Our target is a winged helix-turn-helix transcriptional regulator, or possibly one domain of it. The site lies mostly on its helices, with help from neighbouring strands and loops, and offers a hydrophobic patch bordered by charged side chains.

Here is the target: MVDRLANQVDKEARDLAVLRAVVAEGPIGIVRLSDRTDLPEHKVRYSLRMLENDGLVQPTPSGAVPADDIEDQVAAIDDGIDRLIDRIRSMQDVL

And here is our starting design, an 82-residue minibinder: GLTQEEKEDILSRMLWKAESLVDKTKASIAQLGKESARSQSLQAQFKAAFAAAKKWAEDNGLTKYEEDLRQALKDYLDVVYP

Predicted structure:
């Protein structure tokens, strides 16, 4: 039960690590992103595809860049994470 | 000339595009059917993007990406011919 949730959290954490690097250093190439995140390039590309699908990053000839409205979207992600933490803690109260 | 890192970044970006087209083709086939104009257009775009990536890798001796290229093609074929 909890193992499936932990695996999903790990996947989200990798995507967020890639996003953080793009926000901090974009435009940034995939080889350098691989170095910054300590992830193999194919996992960086996977994260970039998920982030692109969510409207958080864009490809350019100079590398990955954050979306124009990235600050609003990061705030929404932070709020969403806070709500998930509360919901997870509430699971302990039911025990 | 381009450095090794620049050649690899170009290929990695070409792979990002091709892999994204696999995802988009899968979604389009599921939503609109394989024979829809959008699904056929996305298939053509994948073929062009993959051919460009393969040519770039061959022209520049980027052999470490051969598995990534094979996997992208396999993923595409699994989507189109399940």
């Amino acid at each position: 039960m909890v193992d499936r949730l932990a695996n999903q959290v790990d996947k989200e954490a990798r995507d967020l690590a890639v996003l953080r690097a793009v926000v901090a250093e974009g435009p940034i190439g995939i080889v350098r992103l691989s170095d910054r995140t300590d992830l193999p390039e194919h996992k960086v590309r996977y994260s970039l595809r998920m982030l692109e699908n969510d409207g958080l990053v864009q490809p350019t000839p100079s590398g990955a860049v954050p979306a124009d409205d990235i600050e609003d979207q990061v705030a929404a992600i932070d709020d969403g994470i806070d709500r998930l933490i509360d919901r997870i803690r509430s699971m302990q109260d039911v025990l | 000339g381009l450095t090794q890192e620049e050649k690899e970044d170009i290929l990695s970006r070409m792979l990002w595009k091709a892999e994204s087209l696999v995802d988009k083709t899968k979604a389009s086939i599921a939503q609109l059917g394989k024979e829809s104009a959008r699904s056929q257009s996305l298939q053509a775009q994948f073929k062009a993007a993959f051919a460009a990536a393969k040519k770039w890798a061959e022209d520049n001796g980027l052999t470490k990406y051969e598995e990534d290229l094979r996997q992208a093609l396999k993923d595409y074929l699994d989507v189109v011919y399940p």

Nothing here is measured in a lab: every structure and every effect is a computed prediction.

The binder's first helix runs across the site, placing Asp9 by the target's Ile30 and Val31, Trp16 on the hydrophobic patch, and Glu19 against the target's Arg45 and Arg49. Its third helix brings Lys64 and Tyr65 to the target's Glu41, and Asp68 to the target's Arg45. Each mutant is made from, and compared with, the best design so far, which we call the template.

## Lys64 and Asp68

The p.Lys64Leu and p.Asp68Tyr mutant, set against the template, is predicted to be a far weaker binder. In the template, Lys64 forms a salt bridge with the target's Glu41, and Asp68 with its Arg45. Neither replacement is charged, and the mutant cannot be placed reliably on the target. Lost charge pairing is a likely cause, though we cannot divide the blame between the edits.

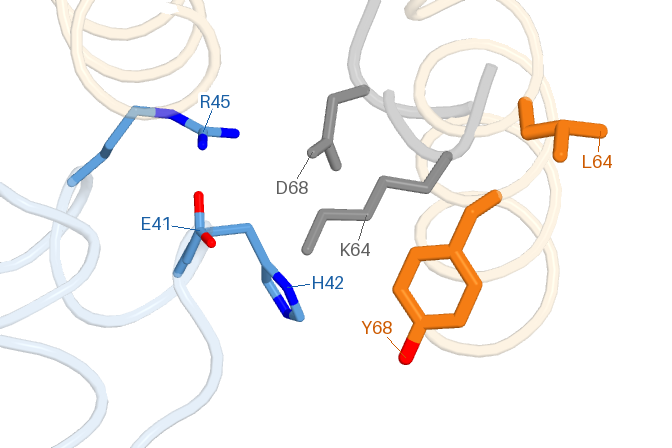
Here are p.Lys64Leu and p.Asp68Tyr, with old side chains in gray, new ones in orange, and the target's Glu41, His42 and Arg45 in blue. Each close-up shows one of several predicted models, with close polar atoms joined by dashes; the discussion ignores those that don't recur across predictions.

## Glu19

Grafting p.Glu19Asn onto the template greatly loosens its predicted grip. The binder's Glu19 lies against the target's Arg45 and Arg49 and pairs with their positive charges. With asparagine, no clear binding arrangement emerges. That side chain is both shorter and neutral, so it probably lacks the reach and the attraction to hold these arginines.

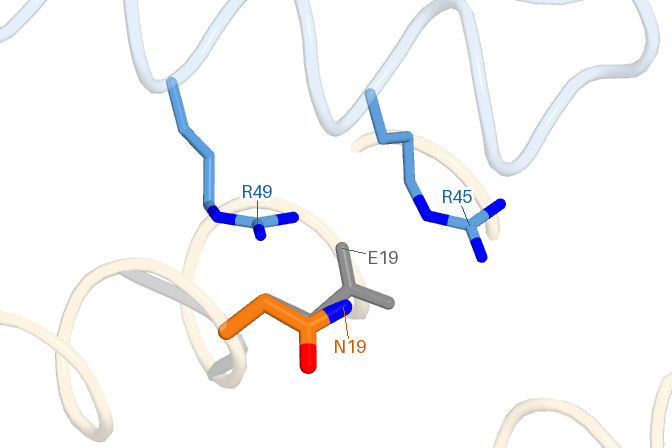
We see p.Glu19Asn beside the target's Arg45 and Arg49.

## Ser12 and Glu19

Together, p.Ser12Phe and p.Glu19Ala sharply weaken modelled binding. The binder's small Ser12 sits against the target's Ile30 and hydrogen-bonds to its Glu41. Phenylalanine may crowd that space, while alanine at 19 gives up the charge that engages the target's arginines. Either could explain why the binder's position becomes uncertain.

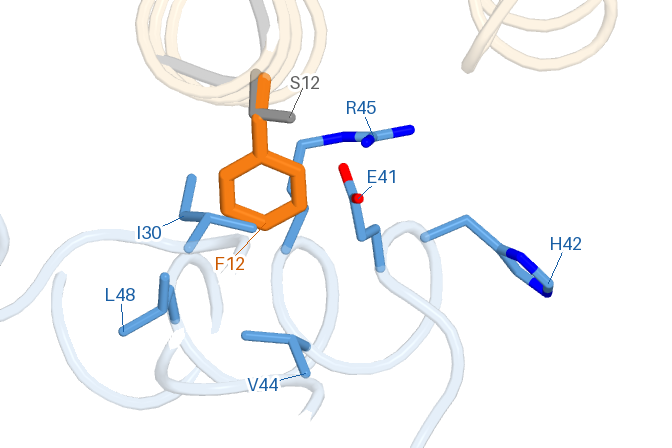
This view shows p.Ser12Phe among target residues including Ile30, Glu41 and Arg45.

## Tyr65

The p.Tyr65Gln mutant is expected to bind much more weakly than the template. From the binder's third helix, Tyr65 both rests on the target's Glu41 and hydrogen-bonds to it. Glutamine can donate hydrogen bonds too, yet it gives no dependable complex. We can infer that polarity alone is not enough, and that the ring's packing and reach matter.

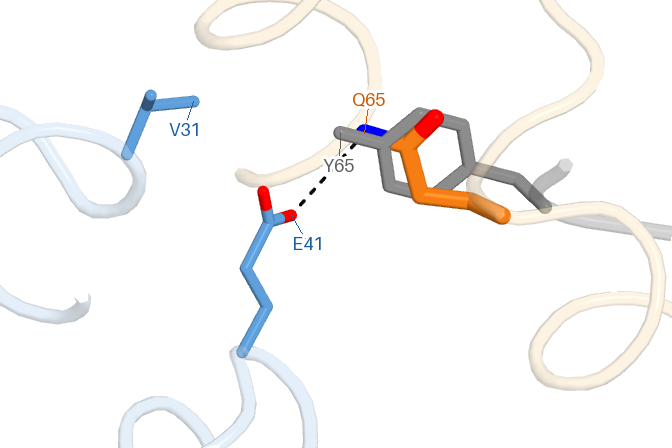
The edit p.Tyr65Gln appears with the target's Val31 and Glu41.

## Asp9 and Asp68

Putting p.Asp9Asn and p.Asp68Glu into the template loosens its computed grip severely. The binder's Asp9 touches the target's Gly29 and Val31 and hydrogen-bonds to the backbone of its Ile30 and Val31. Backbone amides at the start of a helix welcome a negative charge, which asparagine lacks. Glutamate at 68 keeps its charge but may be too long for the bridge to the target's Arg45. Both edits look mild, but together they leave the docking unresolved.

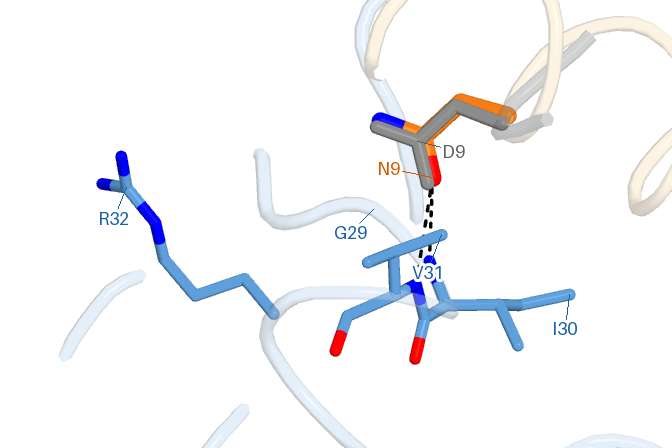
Here p.Asp9Asn is drawn with the target's Gly29, Ile30, Val31 and Arg32.

## Asp9 and Ser12

Combining p.Asp9Trp and p.Ser12Trp weakens predicted binding by a wide margin. Both original side chains are small and polar, and fit closely around the target's Ile30. Tryptophans would plausibly disrupt their hydrogen bonds and push the binder's first helix away, although we have no trustworthy structure in which to check that.

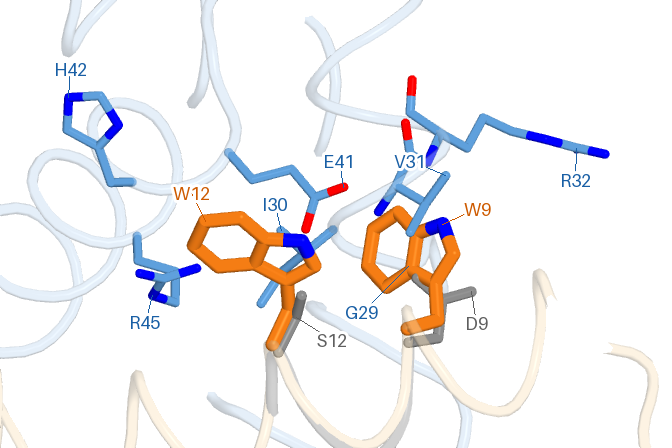
We see p.Asp9Trp and p.Ser12Trp with target residues including Ile30, Val31, Glu41 and Arg45.

## Asp9 and Glu19

The p.Asp9Leu and p.Glu19Gln mutant, set against the template, is a far weaker binder in the prediction, with no settled place on the target. Leucine's side chain cannot accept hydrogen bonds from the target's backbone as aspartate does. Glutamine keeps glutamate's length but cannot form salt bridges with the target's Arg45 and Arg49. Roughly preserving size, it seems, does not make up for removing both acids.

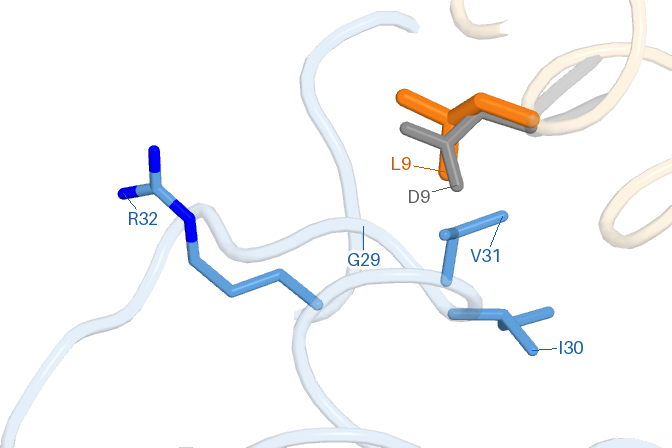
This view places p.Asp9Leu beside the target's stretch from Gly29 to Arg32.

## Asp23 and Tyr65

Grafting p.Asp23Glu and p.Tyr65Trp onto the template greatly loosens its modelled hold. In the template, Asp23 pairs with the target's Arg49, and Tyr65 bonds to its Glu41. An acid stays an acid and a ring stays a ring, but both grow, and the tyrosine hydroxyl disappears. No convincing complex results, which suggests that exact geometry matters at one or both positions.

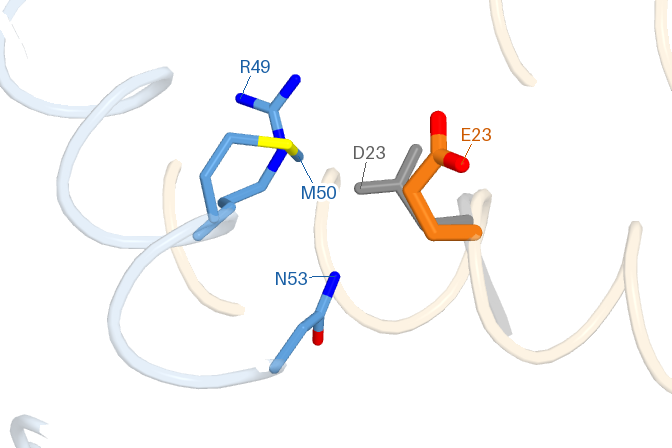
The edit p.Asp23Glu is shown with the target's Arg49, Met50 and Asn53.

## Glu8

The edit p.Glu8Leu strongly weakens predicted binding. The binder's Glu8 sits close to the target's Glu41, so you might expect that removing a like charge would help. Instead, the leucine mutant has no well-defined position on the target. The contacts do not explain this result.

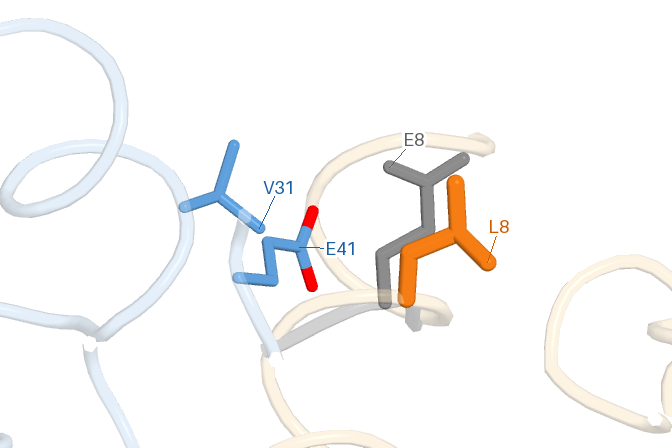
Here is p.Glu8Leu near the target's Val31 and Glu41.

## Glu19 and Tyr65

The p.Glu19Tyr and p.Tyr65Asn mutant is computed to be a much weaker binder than the template, and its contacts cannot be read with confidence. Tyrosine at 19 offers the target's Arg45 and Arg49 no negative charge, and asparagine at 65 probably falls short of its Glu41. This agrees with the single edits we have seen at both positions.

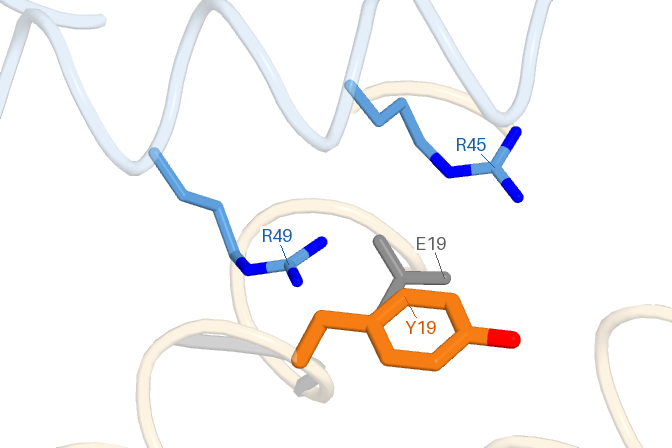
We see p.Glu19Tyr next to the target's Arg45 and Arg49.

## Leu73

Grafting p.Leu73Ala onto the template improves its predicted grip. Position 73 is in the binder's third helix, and neither leucine nor alanine there makes lasting contact with the target. Elsewhere, the binder's Arg13 actually loses its hydrogen bond to the backbone of the target's Pro61. The contacts therefore do not account for the gain, which may come through the binder's own packing. This mutant becomes the template.

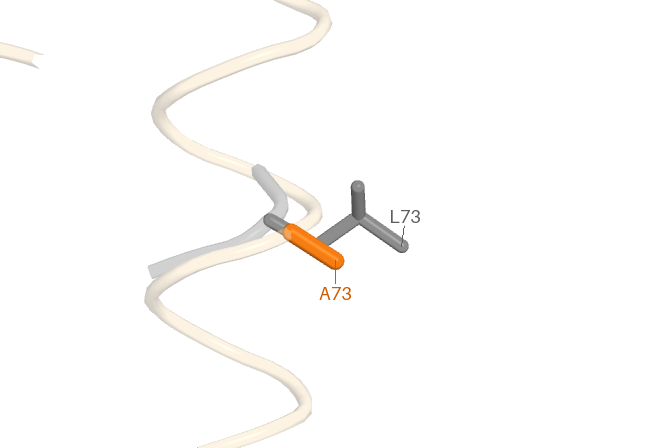
This view shows p.Leu73Ala, with no target residue near enough to draw.

## Trp16

The edit p.Trp16Glu drastically weakens modelled binding. The template's Trp16 spreads over the target's Ile30, Leu48, Pro59 and Ala64, leans on its Arg49 and Glu52, and hydrogen-bonds to that glutamate. With an acid in its place, the binder finds no reliable seat. Although arginines are nearby, a smaller, charged side chain is presumably a poor cover for this hydrophobic patch.

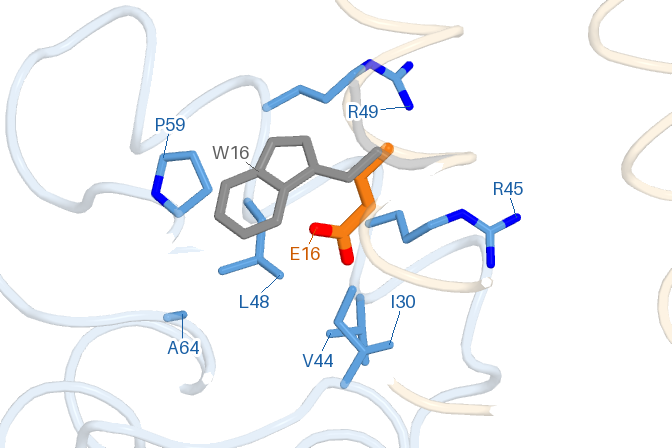
Here p.Trp16Glu appears among target residues including Ile30, Leu48, Arg49 and Pro59.

## Tyr81

The p.Tyr81His mutant, set against the template, is predicted to be a stronger binder. This position lies in the loop at the binder's C-terminal end, where the edit puts a smaller, more polar ring. Neither ring steadily touches the target, so the interface offers no explanation. We carry His81 forward along with Ala73.

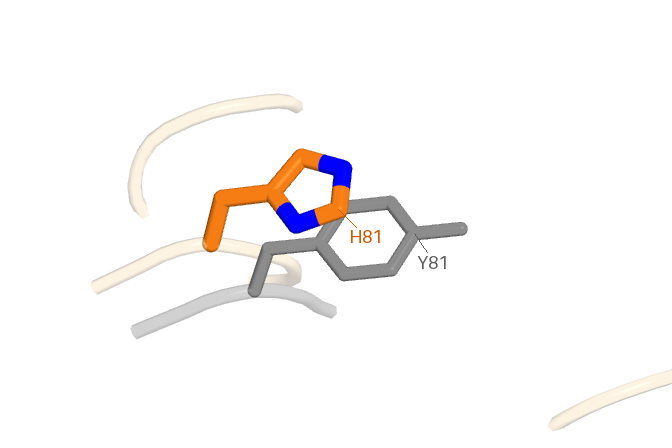
The edit p.Tyr81His is shown with no target residue in range.

## Leu11 and Lys17

Adding p.Leu11Gln and p.Lys17His to the template tightens its computed grip. Both positions are on the binder's first helix, and neither holds a contact with the target before or after. Their neighbours do gain contacts: the binder's Ser12 now hydrogen-bonds to the target's Arg45, and the binder's Trp16 settles against that same arginine. A small adjustment of the helix may be responsible, though we cannot credit either edit alone. Both join the template.

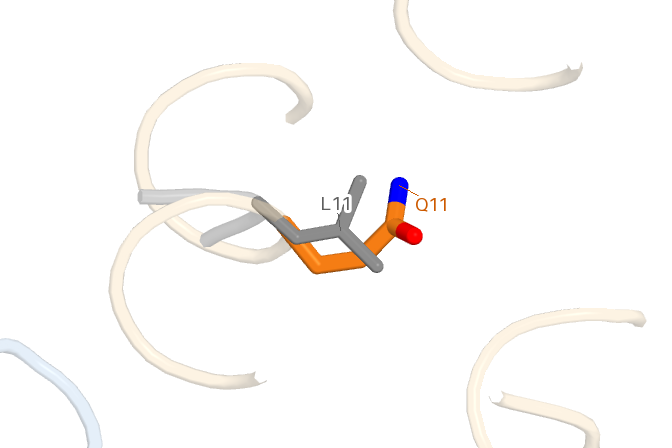
We see p.Leu11Gln, too far from the target for any of its residues to appear.

## Glu66

The edit p.Glu66Val weakens predicted binding. Neither side chain at this third-helix position engages the target consistently, but the binder's Ser12 loses its hydrogen bond to the target's Arg45. Valine is less suited to helices than glutamate, so the edit may disturb the interface through the binder's fold. The template keeps Glu66.

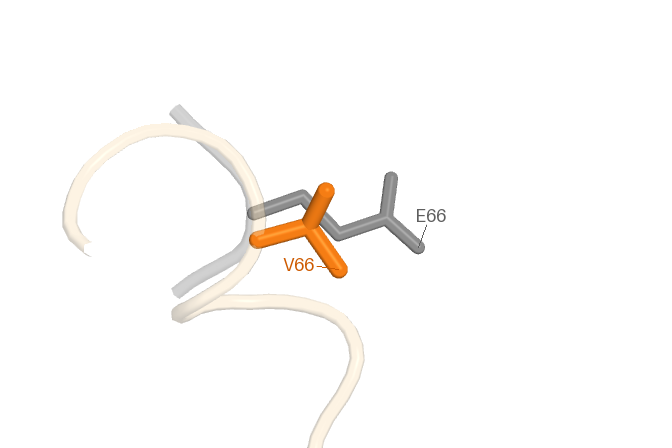
Here is p.Glu66Val, with no target residue close by.

## Ala73

The p.Ala73Leu mutant, set against the template, is predicted to be a roughly equivalent binder. It restores the original leucine, and again neither residue has a persistent contact with the target. Alanine's earlier advantage does not show up in this background, so it may depend on the surrounding sequence. The template keeps Ala73.

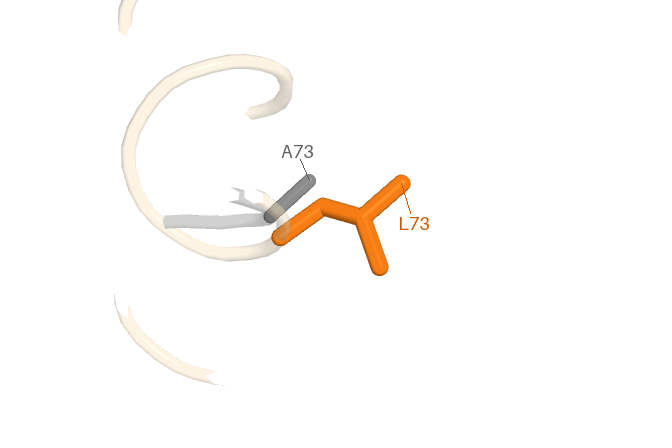
This view shows p.Ala73Leu, with the target beyond drawing distance.

## Glu19 and Tyr65 revisited

Grafting p.Glu19Asp and p.Tyr65Asp onto the template greatly loosens its expected grip, leaving no credible bound arrangement. Aspartate at 19 keeps the charge but has less reach toward the target's Arg45 and Arg49. At 65, it replaces a hydrogen-bonding ring with an acid that could repel the target's Glu41. Since the edits come together, we cannot say whether shortening the binder's Glu19 alone would be tolerated.

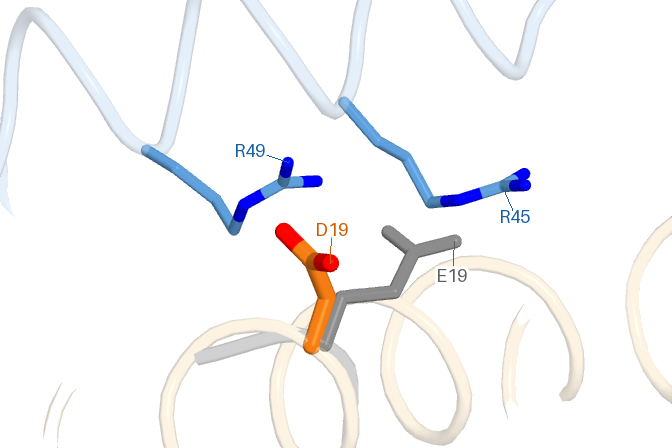
The edit p.Glu19Asp is drawn beside the target's Arg45 and Arg49.

## What this target wants

The best design overall carries p.Leu11Gln, p.Lys17His, p.Leu73Ala and p.Tyr81His. It is predicted to bind far better than the start, and its interface is modelled with confidence.

Here is its sequence: GLTQEEKEDIQSRMLWHAESLVDKTKASIAQLGKESARSQSLQAQFKAAFAAAKKWAEDNGLTKYEEDLRQAAKDYLDVVHP

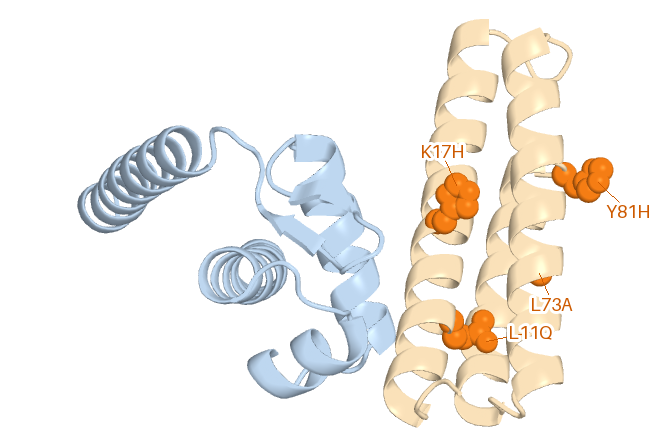
The whole final complex shows the target in pale blue and the binder in pale orange, with side chains that differ from the start as orange spheres.

None of the retained edits makes steady contact with the target, and the original interface largely persists. In the final model, the binder's Ser12 and Trp16 keep their added contacts with the target's Arg45. The binder's Glu5 forms a salt bridge with the target's Arg32, and the binder's Arg13 again bonds to the backbone of the target's Pro61.

So what do the predictions favor? On the binder's first helix, they favor a large aromatic, tryptophan, at 16 to cover the hydrophobic patch, and glutamate at 19 to meet the target's Arg45 and Arg49. On the third helix, they favor tyrosine at 65, with its ring and hydroxyl against the target's Glu41. Single edits support each of these. Glutamate is also preferred to leucine at binder position 8, despite the apparent charge conflict.

The evidence for the other positions comes from paired edits and is less direct. It favors keeping the binder's Asp9 for the target's backbone at Ile30 and Val31, and a small hydrogen-bonding residue at 12. It also favors matched charges, with the binder's Asp23, Lys64 and Asp68 facing the target's Arg49, Glu41 and Arg45, respectively.

The predictions argue against neutralizing those charges, adding bulk at binder positions 9 and 12, or putting an acid on the hydrophobic patch, and even conservative pairs of edits at the interface fare poorly. They favor preserving the contacting side chains and exploring the positions around them, checking each edit in the sequence where it will be used.